# Reading the interface between a minibinder and an MqsA family antitoxin

The starting design is a 78-residue minibinder that sets its first and second helices against a largely helical patch of its target, a type II toxin-antitoxin system MqsA family antitoxin from Piscirickettsia. All structures and binding effects described here come from computation rather than measurement.

Target sequence, possibly one domain of the protein: MTKKTQCPLCGEFEVLRQTKAVTHTFKGHKLEVMQPGEYCGACGESILSPADLKATAKEIEQWRSEISGRLTPQDVKRIRNGLKLNQKEAGAIFGGGPNAFSRYENGLARIPKAVEFLFKMLDQYPNETTVRAVSSVINLSCLAFQSKKIKQANR

Starting binder: MSEKPRDVFKMLILYIKEVAESEEERREMLFKALKSMYRSFGLSKEEMKELLREQEGQIKIPSDEEFEEQYEKIIREQ

Predicted complex (target, then binder):
């Protein structure tokens, strides 16, 4: 038997864990997501944990990115995999640190515009010429990217 | 000149505009991008000038004198 808990807003013992359809609006567009959370049956208030928000973050960011013409979380993951970089390596090369690409790919942070431009170019022209063109403009941290390509070629 | 060098240079300029913190840094990164384009695509001097002209309004374009000076450095460092 699911136990009802007390609502922090209205005080009634009508809060249950469930999943409800929630509508998001962005630039005049609407998206309905199935949002897990706690909901009060008395007052209608939702109580969402960080885990509840994380459960829908990728879907929402995928949608907002498509509307904005930005790379989606799925695009970022696909392009990173095509470069044969793990998330830690990508964060070292393109900035943001070891957790940056996990956040981008799960919709928890938006990829910086600068990195997006590089990713769009590398996706469109994924050859050694383009890699060389990019690497001379990126700061010294891009040496790891070039070194990895050299090691793979020599093996 | 084909579209590939144009597309690559355009994206490098957008990148530079997002990350450079001063006009001096922007200028330095611009010439690094031009050197990269020369080495990667084998562009002629005139093709490099064409790339620059196409980005007028997006970034400050070097004078003809400054471009010639930097171009000589680029070809010497091969």
């Amino acid at each position: 038997m699911t136990k009802k808990t007390q609502c922090p807003l209205c005080g009634e013992f009508e809060v249950l864990r469930q999943t409800k359809a929630v509508t998001h609006t962005f630039k005049g567009h609407k998206l309905e997501v199935m949002q897990p959370g706690e909901y009060c049956g008395a007052c209608g208030e939702s109580i969402l944990s960080p885990a509840d928000l994380k459960a829908t973050a990728k879907e929402i960011e995928q949608w907002r990115s498509e509307i904005s013409g930005r790379l989606t979380p799925q695009d970022v993951k696909r392009i990173r995999n095509g470069l044969k970089l793990n998330q830690k390596e990508a964060g070292a090369i393109f900035g943001g640190g070891p957790n940056a690409f996990s956040r981008y790919e799960n919709g928890l942070a938006r990829i910086p515009k600068a990195v997006e431009f590089l990713f769009k170019m590398l996706d469109q022209y994924p050859n050694e010429t383009t890699v060389r063109a990019v690497s001379s403009v990126i700061n010294l941290s891009c040496l790891a990217f070039q070194s990895k390509k050299i090691k793979q070629a020599n093996r | 000149m084909s579209e590939k060098p144009r597309d690559v240079f355009k994206m490098l300029i957008l990148y530079i505009k997002e990350v450079a913190e001063s006009e001096e840094e922007r200028r330095e990164m611009l010439f690094k991008a031009l050197k990269s384009m020369y080495r990667s695509f084998g562009l002629s001097k005139e093709e490099m000038k064409e790339l620059l002209r196409e980005q007028e309004g997006q970034i400050k374009i070097p004078s003809d004198e400054e471009f010639e000076e930097q171009y000589e450095k680029i070809i010497r460092e091969q």

On the binder's first helix, Lys4 and Asp7 hydrogen-bond to the target's Asn127 and Tyr125, respectively. The binder's Val8, Met11, Leu12, Leu14, Tyr15 and Glu18 line a mostly nonpolar target surface that includes Ala114, Phe117, Leu118, Met121 and Val137. On the second helix, Ser36 and Ser40 hydrogen-bond to the backbone of the target's Ala133, and Phe41 rests against its Thr129.

Each variant makes one substitution in the best design so far and is compared with that design.

## 1. L12G

Leu12, on the binder's first helix, rests against the target's Val137. What happens when glycine removes its side chain?

The substitution is predicted to destabilize the complex and is dropped. No reliable binding arrangement emerges. Glycine probably leaves a nonpolar gap, and its flexibility may also loosen the helix.

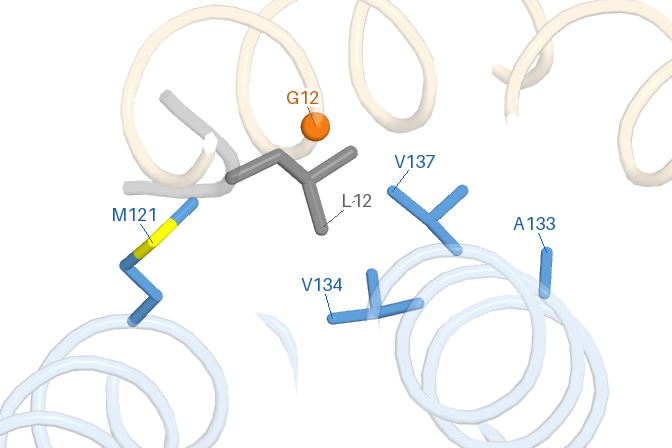
L12G near the target's Met121, Ala133, Val134 and Val137, with the old side chain in gray, the new in orange and target residues in blue. These views use one predicted model apiece and draw its polar contacts as dashes; the text counts only contacts that most of the models share.

## 2. S40P

The binder's Ser40, on the second helix, hydrogen-bonds to the backbone of the target's Ala133. How does proline, which cannot donate that bond, fare here?

It is expected to enhance affinity, and S40P is carried forward. Pro40 lies against the target's Thr129, while the binder's Ser36 loses its hold on Ala133. Proline often disrupts helices, but here its ring may reshape the local backbone in a way that suits the target.

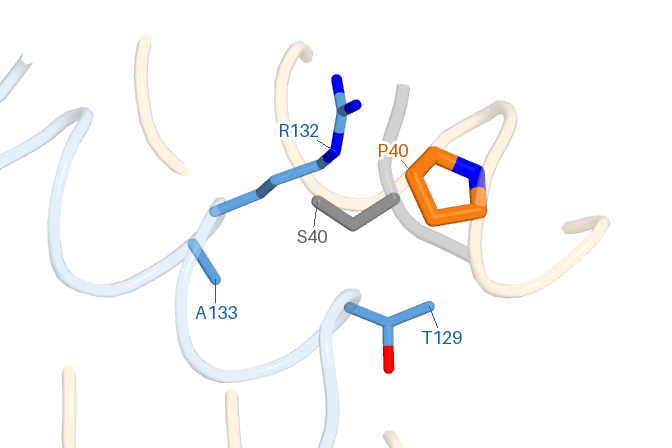
S40P beside the target's Thr129, Arg132 and Ala133.

## 3. E3Q

Near the start of the first helix, the binder's Glu3 only grazes the target's Tyr125. Does its negative charge matter?

With neutral glutamine, predicted affinity is essentially unchanged, so Glu3 stays. Gln3 is just as peripheral, which probably explains the indifference. The binder's Lys4 gains a hydrogen bond to the target's Thr129, while Val8 leaves the target's Tyr125.

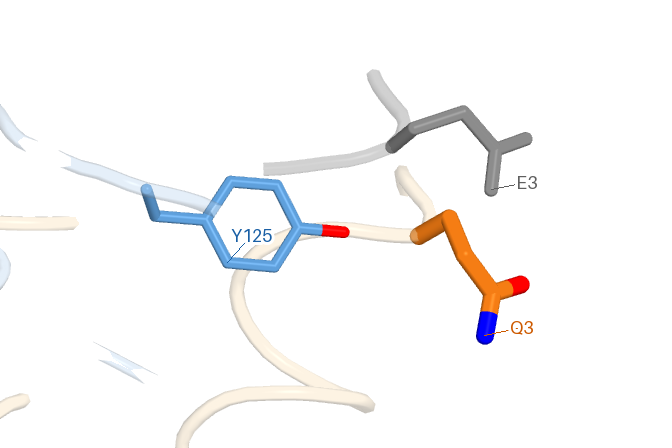
E3Q next to the target's Tyr125.

## 4. E18Y

Glu18, late in the binder's first helix, touches the target's Lys113, Ala114 and Phe117. What would an aromatic ring do among them?

Tyrosine is expected to reduce affinity and is not kept. It touches the same residues, and the binder's Leu12 even gains the target's Val134, so the contacts do not explain the loss. The ring may be awkwardly bulky for this edge.

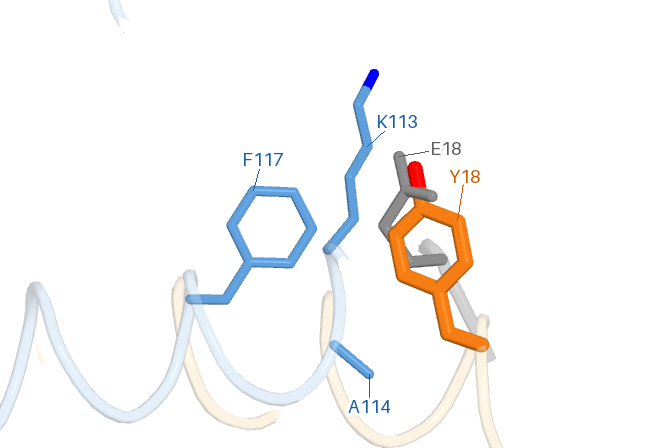
E18Y with the target's Lys113, Ala114 and Phe117.

## 5. M11A

The binder's Met11 reaches from the first helix to the target's Phe117 and Met121. What follows from trimming it to alanine?

This variant is predicted to stabilize the complex and becomes the best design so far. Ala11 touches only Met121. Elsewhere, the binder's Asp7 meets Met121, Leu12 shifts from Met121 to the target's Val134, and Lys4 hydrogen-bonds to the target's Thr129. A small, helix-friendly residue may let the whole helix settle more comfortably.

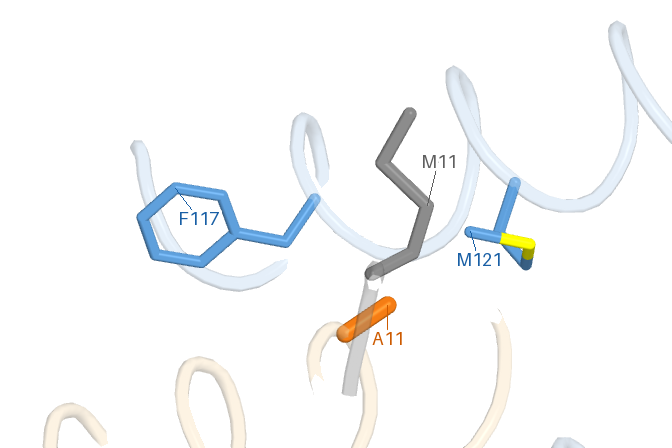
M11A facing the target's Phe117 and Met121.

## 6. A33Y

On the second helix, the binder's Ala33 makes faint contact with the target's Ser136 and Val137. How does tyrosine change the fit?

Expected affinity falls sharply, and Ala33 is retained. The variant has no dependable modelled position on the target. A lightly touching alanine need not have spare room around it, and the ring probably crowds the interface or the binder's own helices.

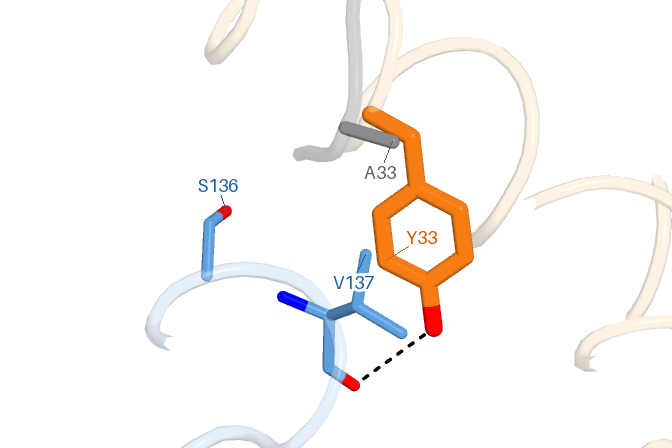
A33Y near the target's Ser136 and Val137.

## 7. L14V

The binder's Leu14 leans from the first helix onto the target's Phe117. Valine is also nonpolar, but shorter; does the difference count?

L14V is predicted to destabilize the complex severely and is set aside. How this variant would sit is uncertain. Valine may fall short of the aromatic ring, and its branching next to the backbone is less suited to a helix.

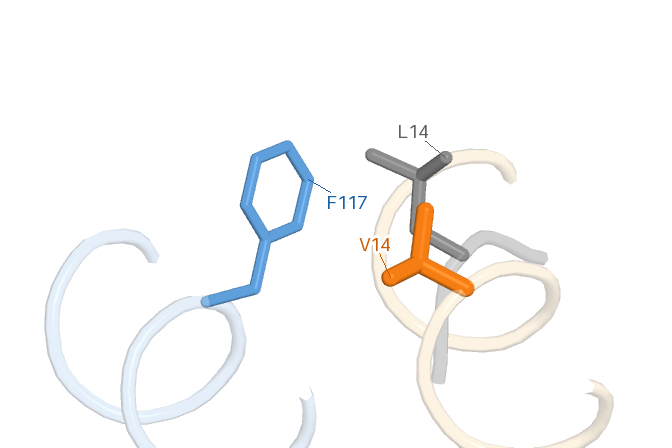
L14V opposite the target's Phe117.

## 8. Y15K

Tyr15, on the binder's first helix, nestles among the target's Ala114, Leu118, Val137 and Ile138. What does lysine make of this pocket?

A large drop in affinity is expected, so Tyr15 remains. No trustworthy complex is modelled. Lysine probably fails to fill the space as the ring does, and it brings a charge into nonpolar surroundings.

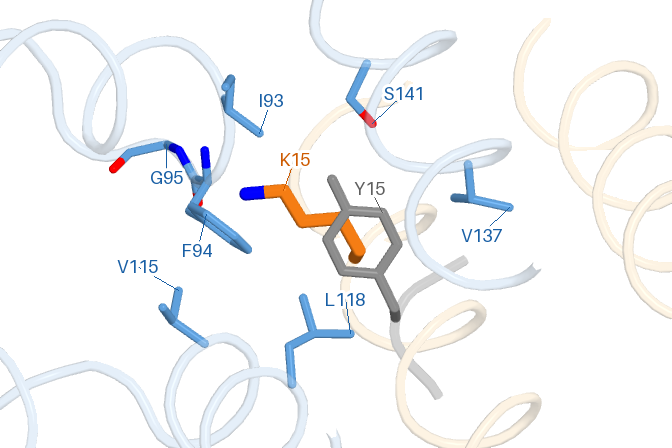
Y15K with target residues including Phe94, Val115, Leu118, Val137 and Ser141.

## 9. L14W

The binder's Leu14 still contacts the target's Phe117. What if tryptophan offers that ring an aromatic partner?

The complex is predicted to be strongly destabilized, and the substitution is dropped. Trp14 does touch Phe117, but the binder's Lys4, Asp7 and Leu12 lose contacts with the target's Thr129, Met121 and Ala133, respectively. Its Lys32 and Ser36 gain contacts, suggesting that the bulky ring tilts the binder toward its second helix.

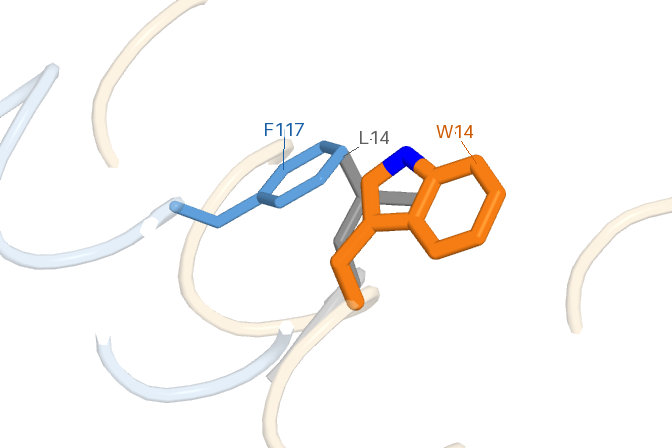
L14W against the target's Phe117.

## 10. L12Y

The binder's Leu12 now lies against the target's Ala133, Val134 and Val137. How does this patch respond to tyrosine?

The variant is expected to reduce affinity greatly and is discarded. Its placement cannot be predicted with confidence. Tyrosine is probably too large and polar-tipped for the site; together with the glycine result, this suggests a need for a close fit.

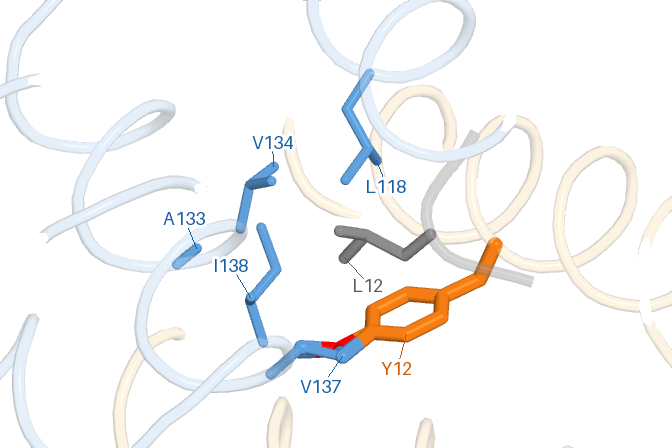
L12Y among the target's Leu118, Ala133, Val134, Val137 and Ile138.

## 11. Y15M

The binder's Tyr15 occupies the pocket formed by the target's Ala114, Leu118, Val137 and Ile138. Can flexible, uncharged methionine take its place?

Methionine is predicted to destabilize the complex markedly, so tyrosine stays. Again no convincing arrangement appears. Lysine's charge therefore seems unlikely to be the whole story, since both replacements lack the broad ring and its hydroxyl.

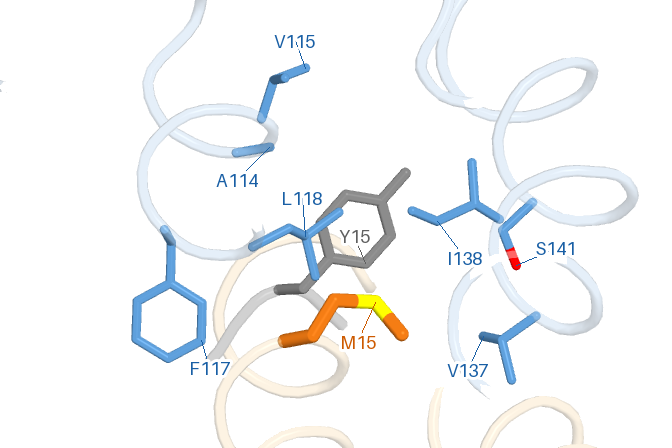
Y15M with target residues including Ala114, Leu118, Val137, Ile138 and Ser141.

## 12. E21D

Glu21 sits in the loop after the binder's first helix, with no lasting target contact. What comes of shortening it to aspartate?

Affinity is expected to stay about level, and Glu21 is kept. Asp21 also finds no steady partner, while the binder's Asp7 slips off the target's Met121. Keeping the same charge in an exposed loop probably disturbs little.

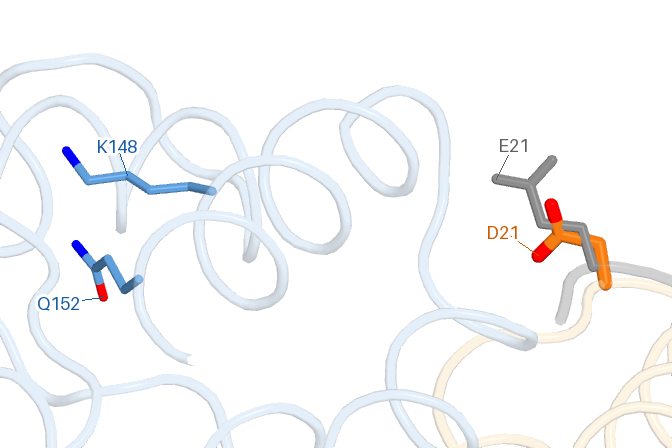
E21D with the target's Lys148 and Gln152.

## 13. Y15L

The binder's Tyr15 is still enclosed by the target's Ala114, Leu118, Val137 and Ile138. Is leucine a match for these aliphatic neighbors?

A steep loss of affinity is predicted, and the variant is passed over. Like lysine and methionine, leucine yields no reliable complex. Nonpolar character alone appears insufficient, although these variants cannot separate the value of tyrosine's ring from that of its hydroxyl.

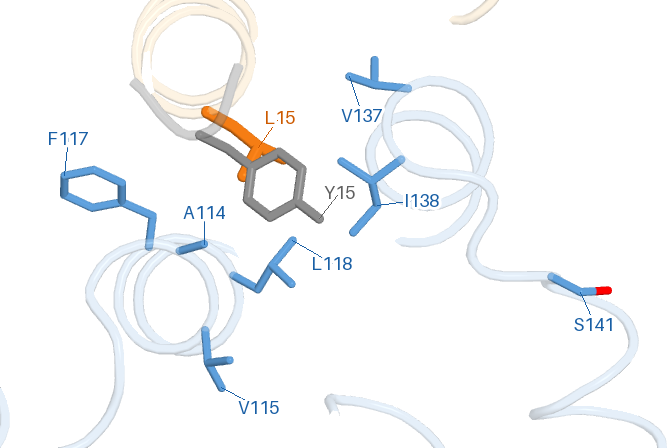
Y15L with target residues including Ala114, Leu118, Val137, Ile138 and Ser141.

## 14. L14F

The binder's Leu14 meets the target's Phe117. How does phenylalanine, between leucine and tryptophan in size, perform?

It is predicted to destabilize the complex greatly, leaving Leu14 in place. Phe14 touches the target's Lys113 and Ala114 as well as Phe117, yet the binder's Lys4, Asp7 and Leu12 lose the same contacts as with tryptophan, and the second helix again gains some. With smaller and larger residues both faring badly, leucine's particular shape seems to matter.

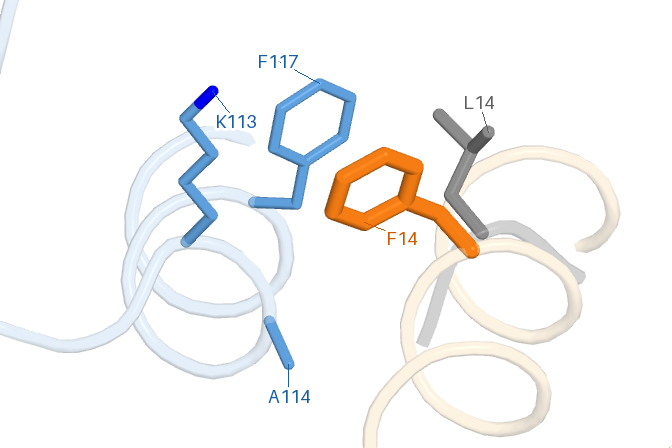
L14F beside the target's Lys113, Ala114 and Phe117.

## 15. K32Q

Lys32, on the binder's second helix, just brushes the target's Ser136. What is the effect of neutral glutamine?

K32Q is expected to enhance affinity and joins the best design so far. Gln32 settles against the target's Val137 and Leu140, a nonpolar surface that probably accepts an uncharged residue more readily. The binder's Val8 and Ser36 gain the target's Thr130 and Ala133, respectively.

Lys4, Asp7 and Leu12 lose the very contacts they lost with the aromatic residues at position 14, so those losses alone cannot explain the earlier outcomes.

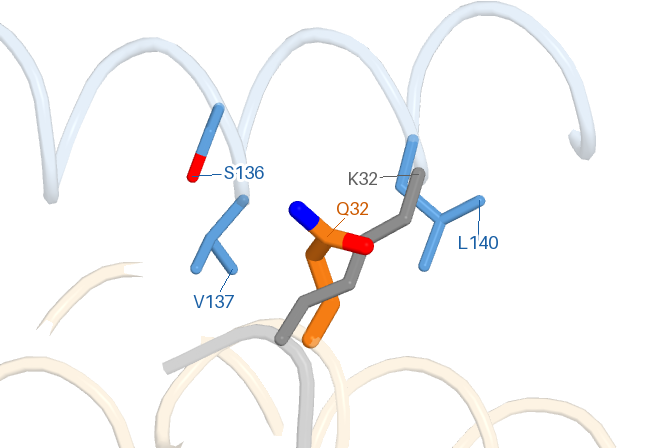
K32Q alongside the target's Ser136, Val137 and Leu140.

## 16. E18N

The binder's Glu18 now touches only the target's Ala114. What happens with the shorter, uncharged asparagine?

Predicted stability hardly moves, and Glu18 stays. Asn18 keeps the same contact. The charge thus appears dispensable, which points to bulk or shape as tyrosine's likelier problem here.

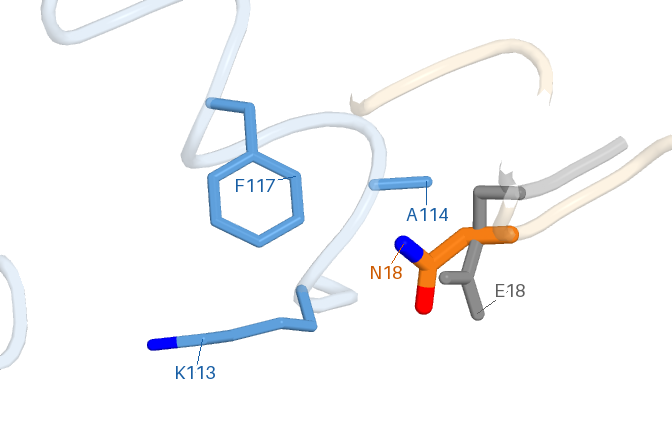
E18N near the target's Lys113, Ala114 and Phe117.

## 17. K4E

The binder's Lys4 lies against the target's Tyr125 and hydrogen-bonds to its Asn127. What does reversing the charge do?

No appreciable change in affinity is expected, so K4E is not adopted. Glu4 keeps both partners and adds a hydrogen bond to the target's Thr130. These neutral polar groups can plausibly pair with either charge. Farther away, the binder's Glu25 gains a salt bridge to the target's Lys148, while Tyr15 loses a hydrogen bond to the target's Ser141.

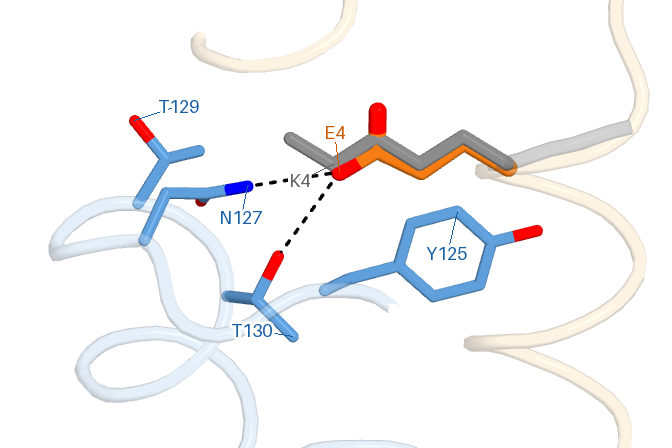
K4E with the target's Tyr125, Asn127, Thr129 and Thr130.

## 18. Q32T

The binder's Gln32 rests on the target's Val137 and Leu140. How does the more compact threonine compare?

The complex is predicted to be about as stable as before, and Gln32 remains. Thr32 keeps those contacts and adds the target's Ser136, though the binder's Tyr15 again loses its bond to Ser141. Being uncharged may matter more here than length.

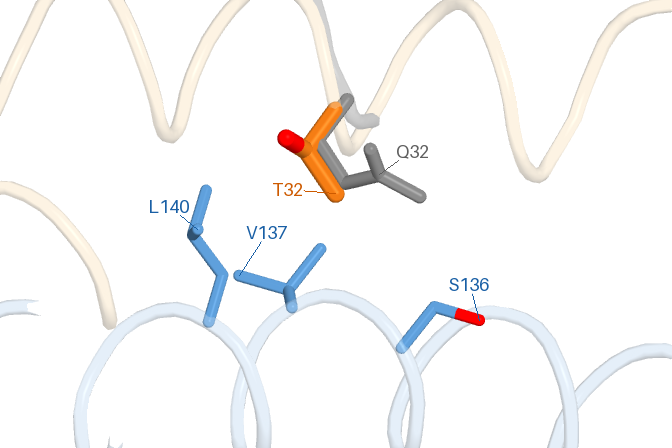
Q32T beside the target's Ser136, Val137 and Leu140.

## 19. L12S

The binder's Leu12 sits against the target's Val134 and Val137. What results from placing small, polar serine there?

Serine is expected to reduce affinity drastically and is not kept. It only skims the target's Leu118 and Val134, and the binder's Val8, Met29 and Gln32 lose contacts too. New contacts from Glu18 and Ser36 apparently cannot compensate. As with glycine, the likely cost is unfilled nonpolar space.

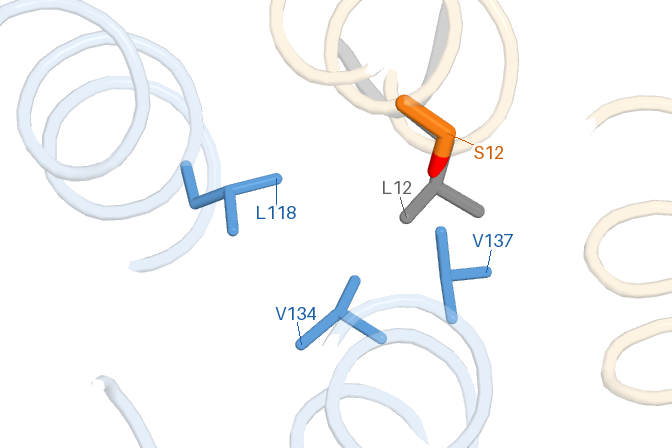
L12S facing the target's Leu118, Val134 and Val137.

## What this target wants from a binder

The best design overall comes from variant 15 and carries S40P, M11A and K32Q. It is predicted to form a far more stable complex than the starting design, with a confidently modelled interface.

Final binder: MSEKPRDVFKALILYIKEVAESEEERREMLFQALKSMYRPFGLSKEEMKELLREQEGQIKIPSDEEFEEQYEKIIREQ

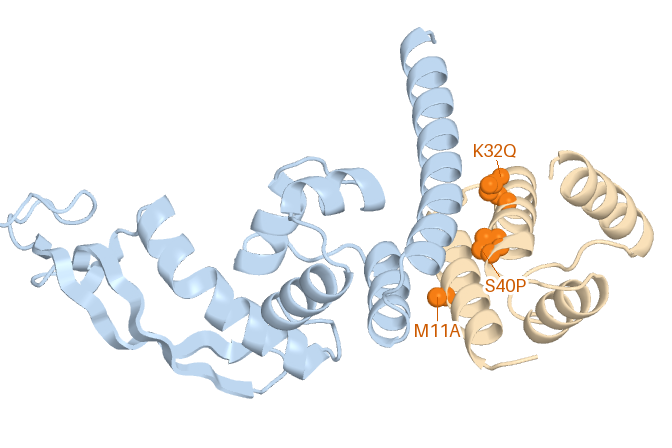
The final complex, with the target in pale blue, the binder in pale orange and side chains that differ from the start as orange spheres.

The predictions favor a closely fitted core on the binder's first helix: leucine at 12 against the target's Val134 and Val137, leucine at 14 against Phe117, and tyrosine at 15 among Ala114, Leu118, Val137 and Ile138. Tyr15 also hydrogen-bonds to the target's Ser141, though variants lacking that bond fare similarly.

Around this core, they favor small alanines at binder positions 11 and 33, an uncharged glutamine or threonine at 32 beside the target's Val137 and Leu140, and proline over serine at 40, even though Pro40 has no steady target contact in the final model.

The edges look more forgiving. Binder position 4 accepts either charge near the target's Tyr125 and Asn127, and positions 3, 18 and 21 tolerate the polar substitutions tried. Glu21 forms a salt bridge with the target's Lys148 in the final model, but no variant tests its value there.

The predictions argue against shrinking the side chains at 12, 14 or 15, and against adding aromatic bulk at 12, 14, 18 or 33. On this surface they favor a well-matched shape over a larger side chain or an extra contact.